Side-chain preferences of an antibody Fv against an Erysipelothrix protein

The starting design is a 226-residue antibody Fv that sits across helices, strands and loops of its target, a pyridoxamine 5'-phosphate oxidase family protein from Erysipelothrix. No binder here has been made or tested; all structures and binding effects are computed.

Target sequence: MFEWVTGNAELEIVTLSDRSLTLNQNAMVHFVDSQFVLVGFSDDGKVGIKPVTKRDLELNAYPKQNLHKISIGKGYAKINNRALCDLIASKINKPLDGQKVIAEYDDHQHTLVFDLDAINTKGVIG

Starting design: VH: QVQLVQSGAEVKKPGASVKVSCKASGYTYTNVFMHWVRQAPGQGLEWMGYILMSKGKPKYNEKFRGKATMTSDTSASTAYMELSSLRSDDTAVYYCARNDPNGPKDEYWGQGTTVTVSS VL: DIVMTQSPSTLSASVGDRVTITCKASQDIDKRLAWYQQKPGKAPKLLISDASTLQSGVPSRFSGSGSGTEFTLTISSLQPDDFATYFCQQDYILPLTFGQGTKLEIK

In silico complex, binder last:
């Protein structure tokens, strides 16, 4: 018996540009109730994007300087942050010019996670 | 080749409510945002909001908060929009629309449902 | 809310003409702009996304350009099927907003 593999239409994709991160529709699902996100780096080369809920804001759960705005369009969400994108470019030692990475939502940490090493191992993807 | 088929035209009196349906057929995907857009006679297009079909979670244009209630029935691949406390200026064609994540971006629109509110 | 302003409101042209419709956003929307065509009694049809990306099945005589606050839709050689109303729509931030429309009429 075969287990059929899910096609690209179900993938959560983050696109990396020189001043913004773009979340495709599947990734955006996790953020539809959020005006802000946290963004962090792990020691093992991962990036985490965590939705900040309205409840989190009411409770002042996070320092305001750590909050990054997220905008929701009809087909994708966007985080405009040049300084963040500069940090990512520095960590992978190349400029961001539309690279796409597969992300996965970690239900335990409530964080969308992608691996910076995936960018370097794929080469150019149109 | 997704098709969106909406419920038929409605004529209502002021103060009534109406529930418009939008049924998707054909191949579908898990994370579908169904958008609602209205067009008053001879006017432009207004975005009313969306519903995330899989979770039944709506997001409203603030202009329509309290006027529109969006719901979904994922087992029937159907989205609903209820308009309450109808007024004559709610007379419009109401469209459902969705995007799918396949590239290039595929966008599908229902045929529209005409709601007429008259005394 | 981002206000989208189209010009002209009405455009008269003949088959074979080159026509240009413009759309201004009240703030920088990057390239997050769509163009729609609508014929009487029909739903809008998406022509162009992301300012310049032509949708599948849309004739190559349609093109879009712009970024930031100013955008254009160009039809290089007008055909009879192109007489319709055209709307721009920003996809940058909710609520999504449309321009007021441009009616393209046969001269």

Binder residues are marked HC (heavy chain) or LC (light chain), and numbering runs sequentially along each chain. The HC covers the helical side of the site, with HC Tyr29 and Thr30 at target Ala9 and Glu10, and HC Asn31 and Phe33 along the stretch from target Gln25 to Val32. The LC faces the strands bearing target Ser71, Tyr76 and Lys78. Both chains close around target Lys74. Each variant is built on and compared with the template, the best design so far.

1. HC T30H+F33W replaces a threonine that hydrogen-bonds to target Glu10 and a phenylalanine that rests against target Gln25, Met28, Val29 and Val32. The model reports greatly impaired binding. No reliable pose emerges; the larger indole may crowd the helix, but neither mutation can be blamed separately.

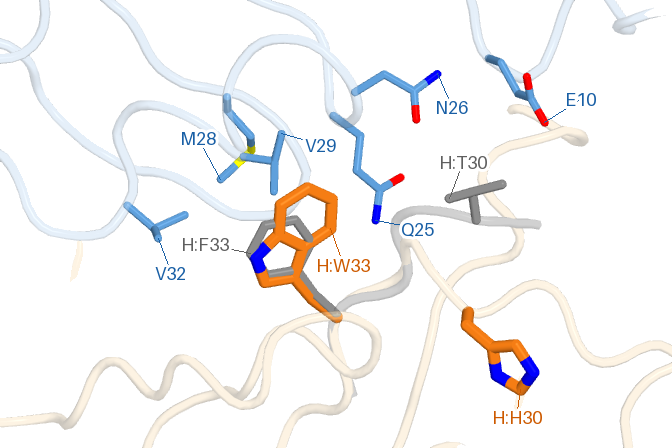
HC T30H+F33W near target Glu10, Gln25 and Val29, with old side chains gray, new ones orange and target residues blue. Only one of the repeated predictions is pictured each time, with dashes for its possible hydrogen bonds; the discussion ignores those that don't recur across predictions.

2. LC R32K+Y92R alters an arginine that packs against and hydrogen-bonds to target Tyr76, and a tyrosine that bonds to target Asn80 and, through its backbone, Ser71. With these mutations, the complex is predicted to form far less readily. Its geometry is uncertain, though lost packing or a new positive charge near target Lys78 could contribute.

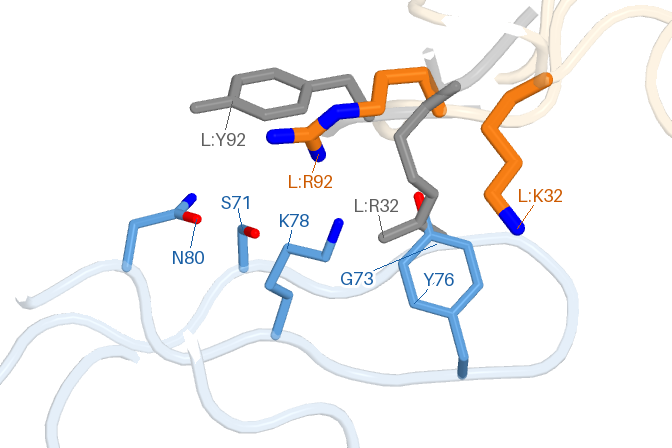
LC R32K+Y92R beside target Ser71, Tyr76, Lys78 and Asn80.

3. LC D91W puts tryptophan in place of an aspartate that lies against target Lys74. The variant is computed to reduce affinity sharply. The binder cannot be placed with confidence, plausibly because the enclosure around the lysine has no room for a fused ring system.

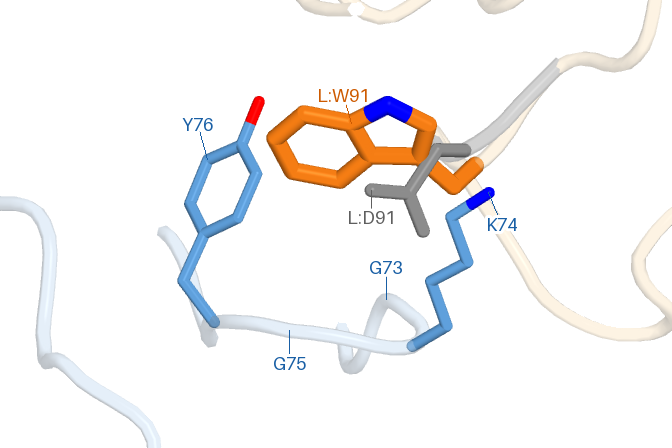
LC D91W overlaid on the template's pose, with target Gly73 to Tyr76.

4. HC F33K exchanges the ring covering target Gln25, Met28, Val29 and Val32 for lysine. Modelled binding is severely impaired, and no dependable pose results. A flexible, charged side chain is probably a poor substitute on this largely nonpolar patch, where burial would strip water from its amino group.

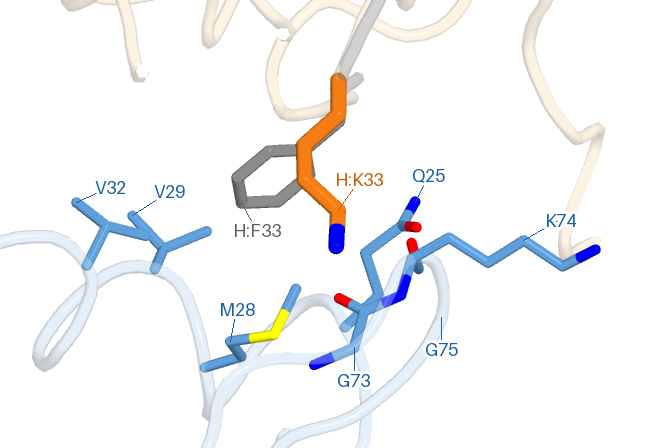
HC F33K overlaid on the template's pose, with target Gln25, Met28, Val29 and Val32.

5. HC Y29H+E107M changes the tyrosine touching target Ala9 and the glutamate that forms a salt bridge with target Lys74. The complex is expected to form much less readily. New contacts cannot be assigned. Leaving the enclosed lysine without this counter-charge is a likely cost, although the histidine may also contribute.

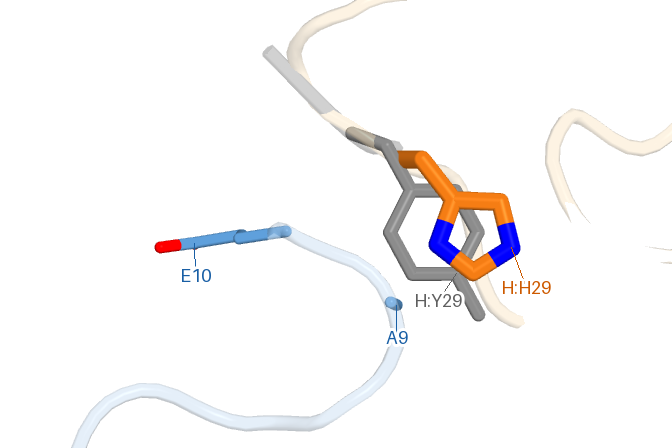
HC Y29H beside target Ala9 and Glu10.

6. LC I93F enlarges an isoleucine that only grazes target Ser71 and Ile72. The change is predicted to be roughly affinity-neutral, and the template is kept. The phenylalanine makes no persistent contact with the target, so its added surface apparently goes unused.

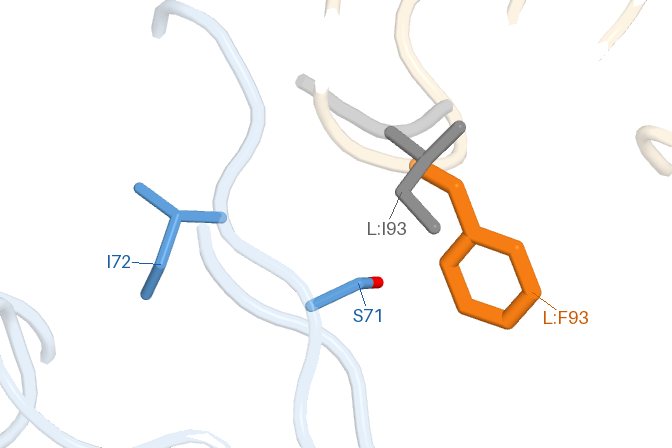
LC I93F beside target Ser71 and Ile72.

7. LC Q89N shortens a glutamine that hydrogen-bonds to target Lys74. The model indicates strongly impaired binding and settles on no clear pose. Drawing the amide back by one methylene may disturb the site around the lysine, but the contacts alone do not explain so large an effect.

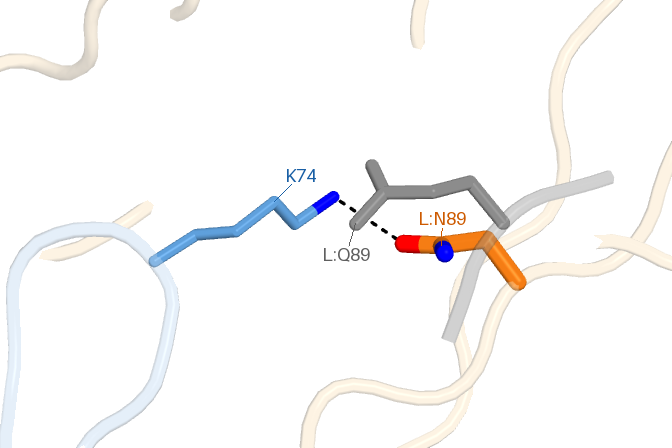
LC Q89N beside target Lys74.

8. LC D30L substitutes leucine for the aspartate that forms a salt bridge with target Lys78. If the binder carries this mutation, its complex is predicted to form far less readily. There is no trustworthy structure to inspect, but leucine cannot pair with a charge, which suggests that an acid matters here.

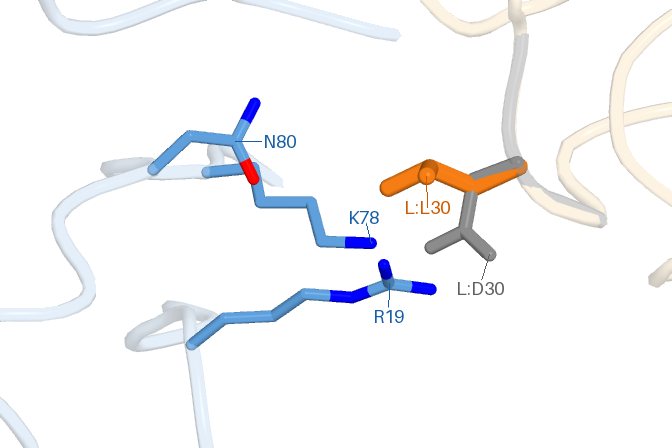
LC D30L overlaid on the template's pose, with target Arg19, Lys78 and Asn80.

9. LC R32H replaces the arginine that lies against target Tyr76 and hydrogen-bonds to its backbone and side chain. The variant is computed to enhance affinity and becomes the template. Histidine still packs against and bonds to target Tyr76, and adds a hydrogen bond to target Lys78. The backbone of LC Asp91 now bonds to target Lys74 and Tyr76, and that of LC Tyr92 to target Tyr76, while HC His35 and LC Gln89 lose their contacts with target Lys74. A compact, mostly neutral ring may suit the neighbouring target Lys78 better than arginine does and let LC CDR3 settle closer.

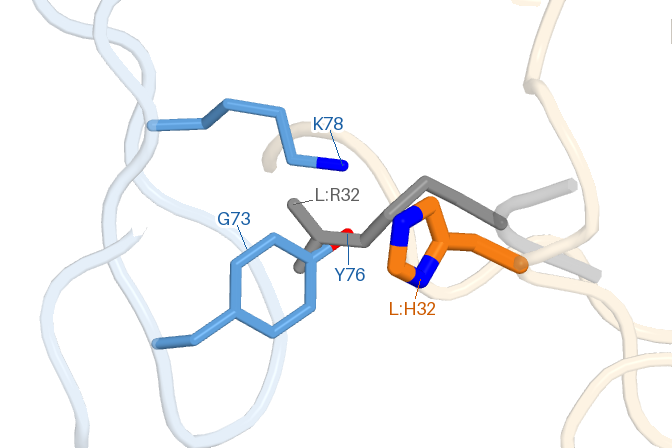
LC R32H among target Gly73, Tyr76 and Lys78.

10. LC D91Q changes the aspartate that packs against target Lys74 and uses its backbone to bond to target Lys74 and Tyr76. The model reports improved binding, and the mutation is carried forward. Glutamine preserves these contacts, and HC His35 again meets target Lys74. The longer, neutral side chain may fit the enclosure better, with HC Glu107 already supplying a counter-charge.

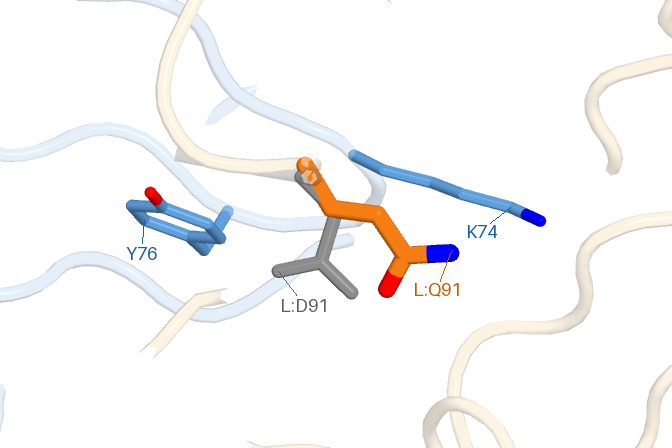
LC D91Q beside target Lys74 and Tyr76.

11. LC Q91W places tryptophan at the same position, where glutamine now contacts target Lys74 and Tyr76. The complex is expected to form much less readily, and its pose is unresolved. Tryptophan has now fared badly in two backgrounds, supporting the inference that space here is limited.

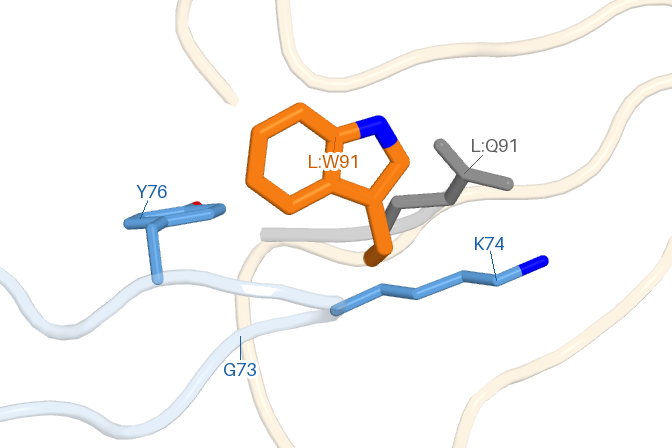
LC Q91W overlaid on the template's pose, with target Gly73, Lys74 and Tyr76.

12. HC D100Y+P101L alters an aspartate that brushes target Gln25 and a proline resting on target Asn26. The pair is predicted to reduce affinity and is not retained. The tyrosine finds no stable partner, and the leucine lies against target Ala9. HC Thr30 loses its side-chain bond to target Glu10, while HC Asn99 loses a backbone bond to target Gln25 and its packing with target Lys74. Added bulk or the loss of proline's rigidity may reshape HC CDR3.

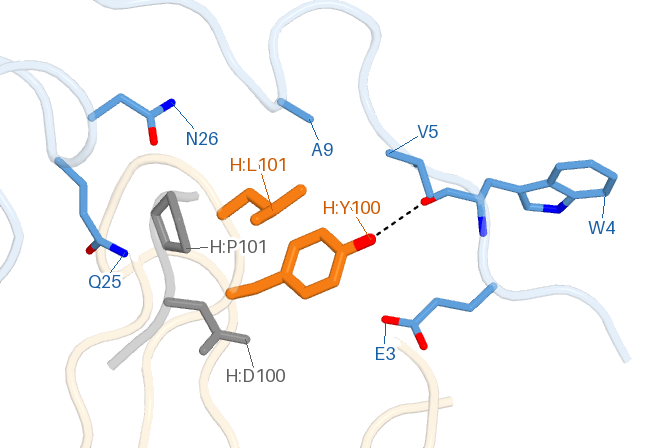
HC D100Y+P101L near target Ala9, Gln25 and Asn26.

13. HC Y29T+L52P replaces residues that pack against target Ala9 and Val29, respectively. Computed binding is greatly impaired, with no convincing arrangement of the partners. Threonine offers less surface and proline may distort HC CDR2, but their effects cannot be separated.

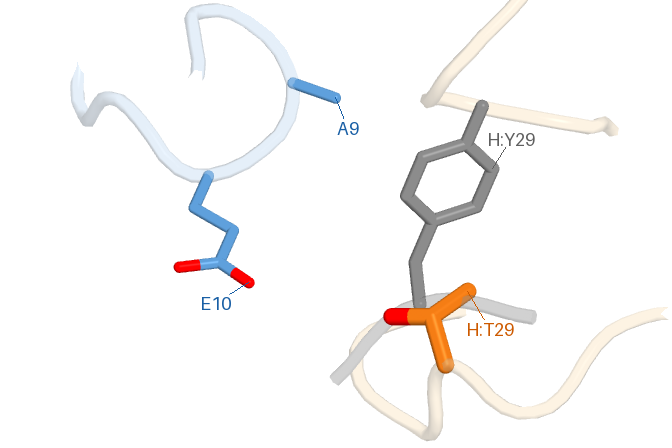
HC Y29T beside target Ala9 and Glu10.

14. HC V32I + LC D30E extends a valine with no lasting target contact and the aspartate paired with target Lys78. The complex is predicted to form more readily, and both mutations enter the template. Glutamate keeps the salt bridge, isoleucine lightly touches target Gln25, and HC Pro101 gains packing against that same glutamine. Either the acid's longer reach or better support of the HC loops could account for the gain.

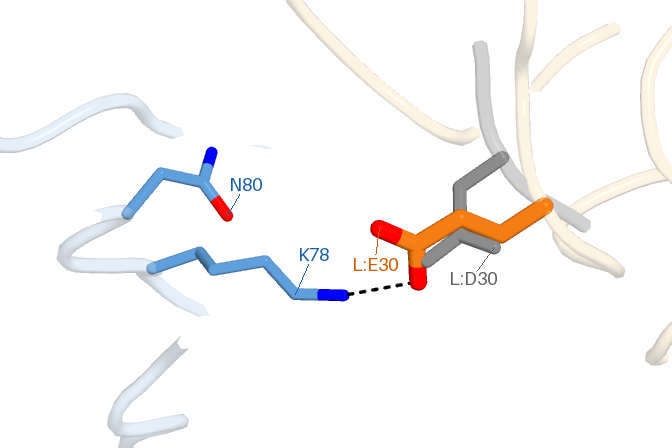
LC D30E beside target Lys78 and Asn80.

15. HC T30K replaces the threonine whose backbone and side chain hydrogen-bond to target Glu10. The variant is modelled as about affinity-neutral, so the template stands. Lysine loses these bonds and only skims the glutamate. The bonds may contribute little, or loose charge attraction may offset their loss.

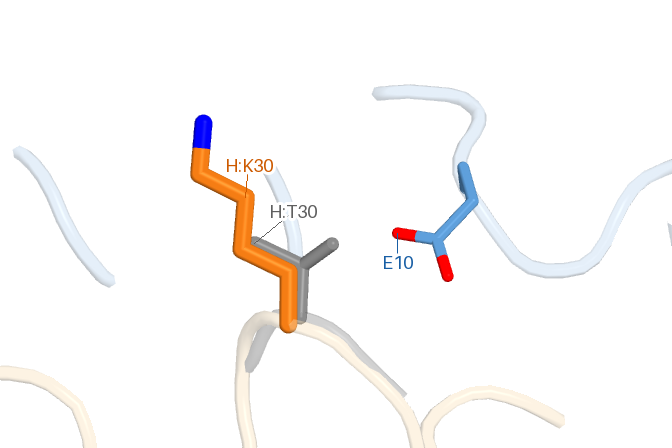
HC T30K beside target Glu10.

16. HC N102L changes an asparagine that touches target Ala9 and hydrogen-bonds to its backbone. The model shows essentially unaltered binding, and the mutation is not kept. Leucine gives up the bond but lies against target Asn8 and Ala9, which suggests an even trade of polar for nonpolar contact.

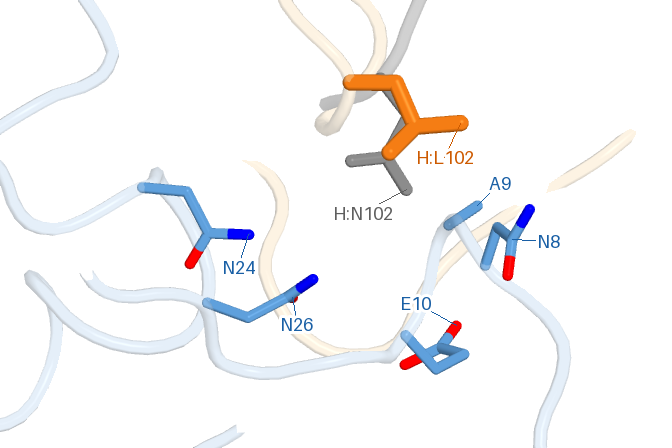
HC N102L near target Asn8, Ala9 and Glu10.

17. HC L52Y introduces tyrosine where leucine meets target Val29. With this mutation, the complex is expected to form less readily. Tyrosine still reaches the valine, but HC Thr30 loses its backbone bond to target Glu10 and HC His35 parts from target Lys74. The larger ring may nudge the HC out of position.

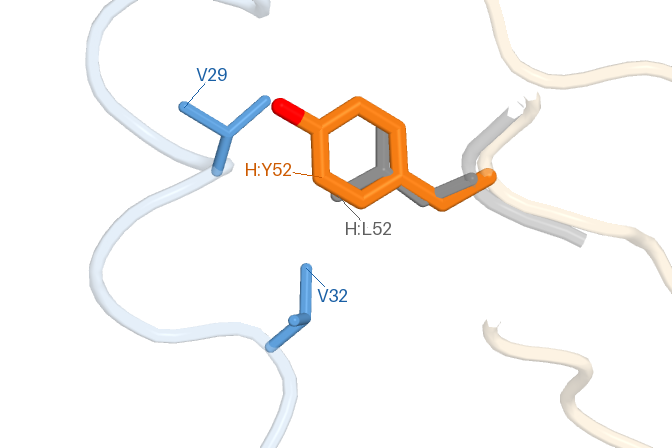
HC L52Y beside target Val29 and Val32.

The best design overall is variant 14, which carries HC V32I and LC R32H+D91Q+D30E. It is predicted to bind far better than the starting design, and its interface is modelled with confidence.

Final design: VH: QVQLVQSGAEVKKPGASVKVSCKASGYTYTNIFMHWVRQAPGQGLEWMGYILMSKGKPKYNEKFRGKATMTSDTSASTAYMELSSLRSDDTAVYYCARNDPNGPKDEYWGQGTTVTVSS VL: DIVMTQSPSTLSASVGDRVTITCKASQDIEKHLAWYQQKPGKAPKLLISDASTLQSGVPSRFSGSGSGTEFTLTISSLQPDDFATYFCQQQYILPLTFGQGTKLEIK

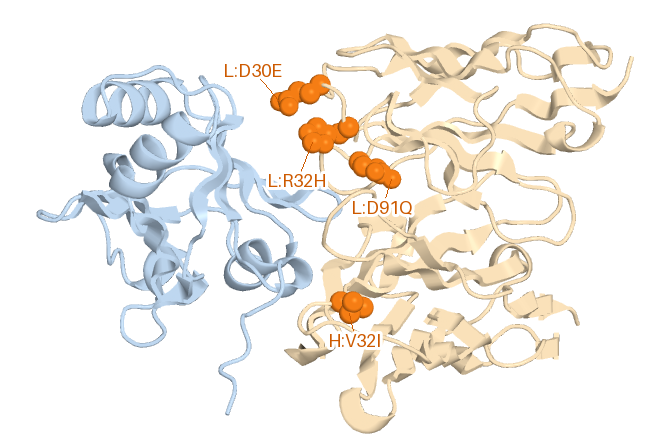
The final complex, with the target pale blue, the binder pale orange and the side chains that differ from the start as orange spheres.

The predictions favor a binder that encloses target Lys74 without crowding it. HC Glu107 supplies the charge, LC Tyr36 a hydrogen bond, and HC His35, LC Gln91 and LC Leu96 the packing. Glutamine is preferred at LC 91, and also to asparagine at LC 89, even though LC Gln89 no longer bonds to the lysine in the final design. Along the strands, target Tyr76 and Lys78 are best served by histidine at LC 32 and an acid at LC 30. The nonpolar patch around target Val29 favors phenylalanine at HC 33 and leucine at HC 52.

HC 30, HC 102 and LC 93 each tolerate a substitution without predicted benefit. The changes to avoid are tryptophan at LC 91, leucine in place of the acid at LC 30, a positive charge at HC 33 and a large ring at HC 52. Replacing HC Tyr29, Asp100, Pro101 or Glu107, or LC Tyr92, also calls for caution, although that evidence comes only from paired mutations.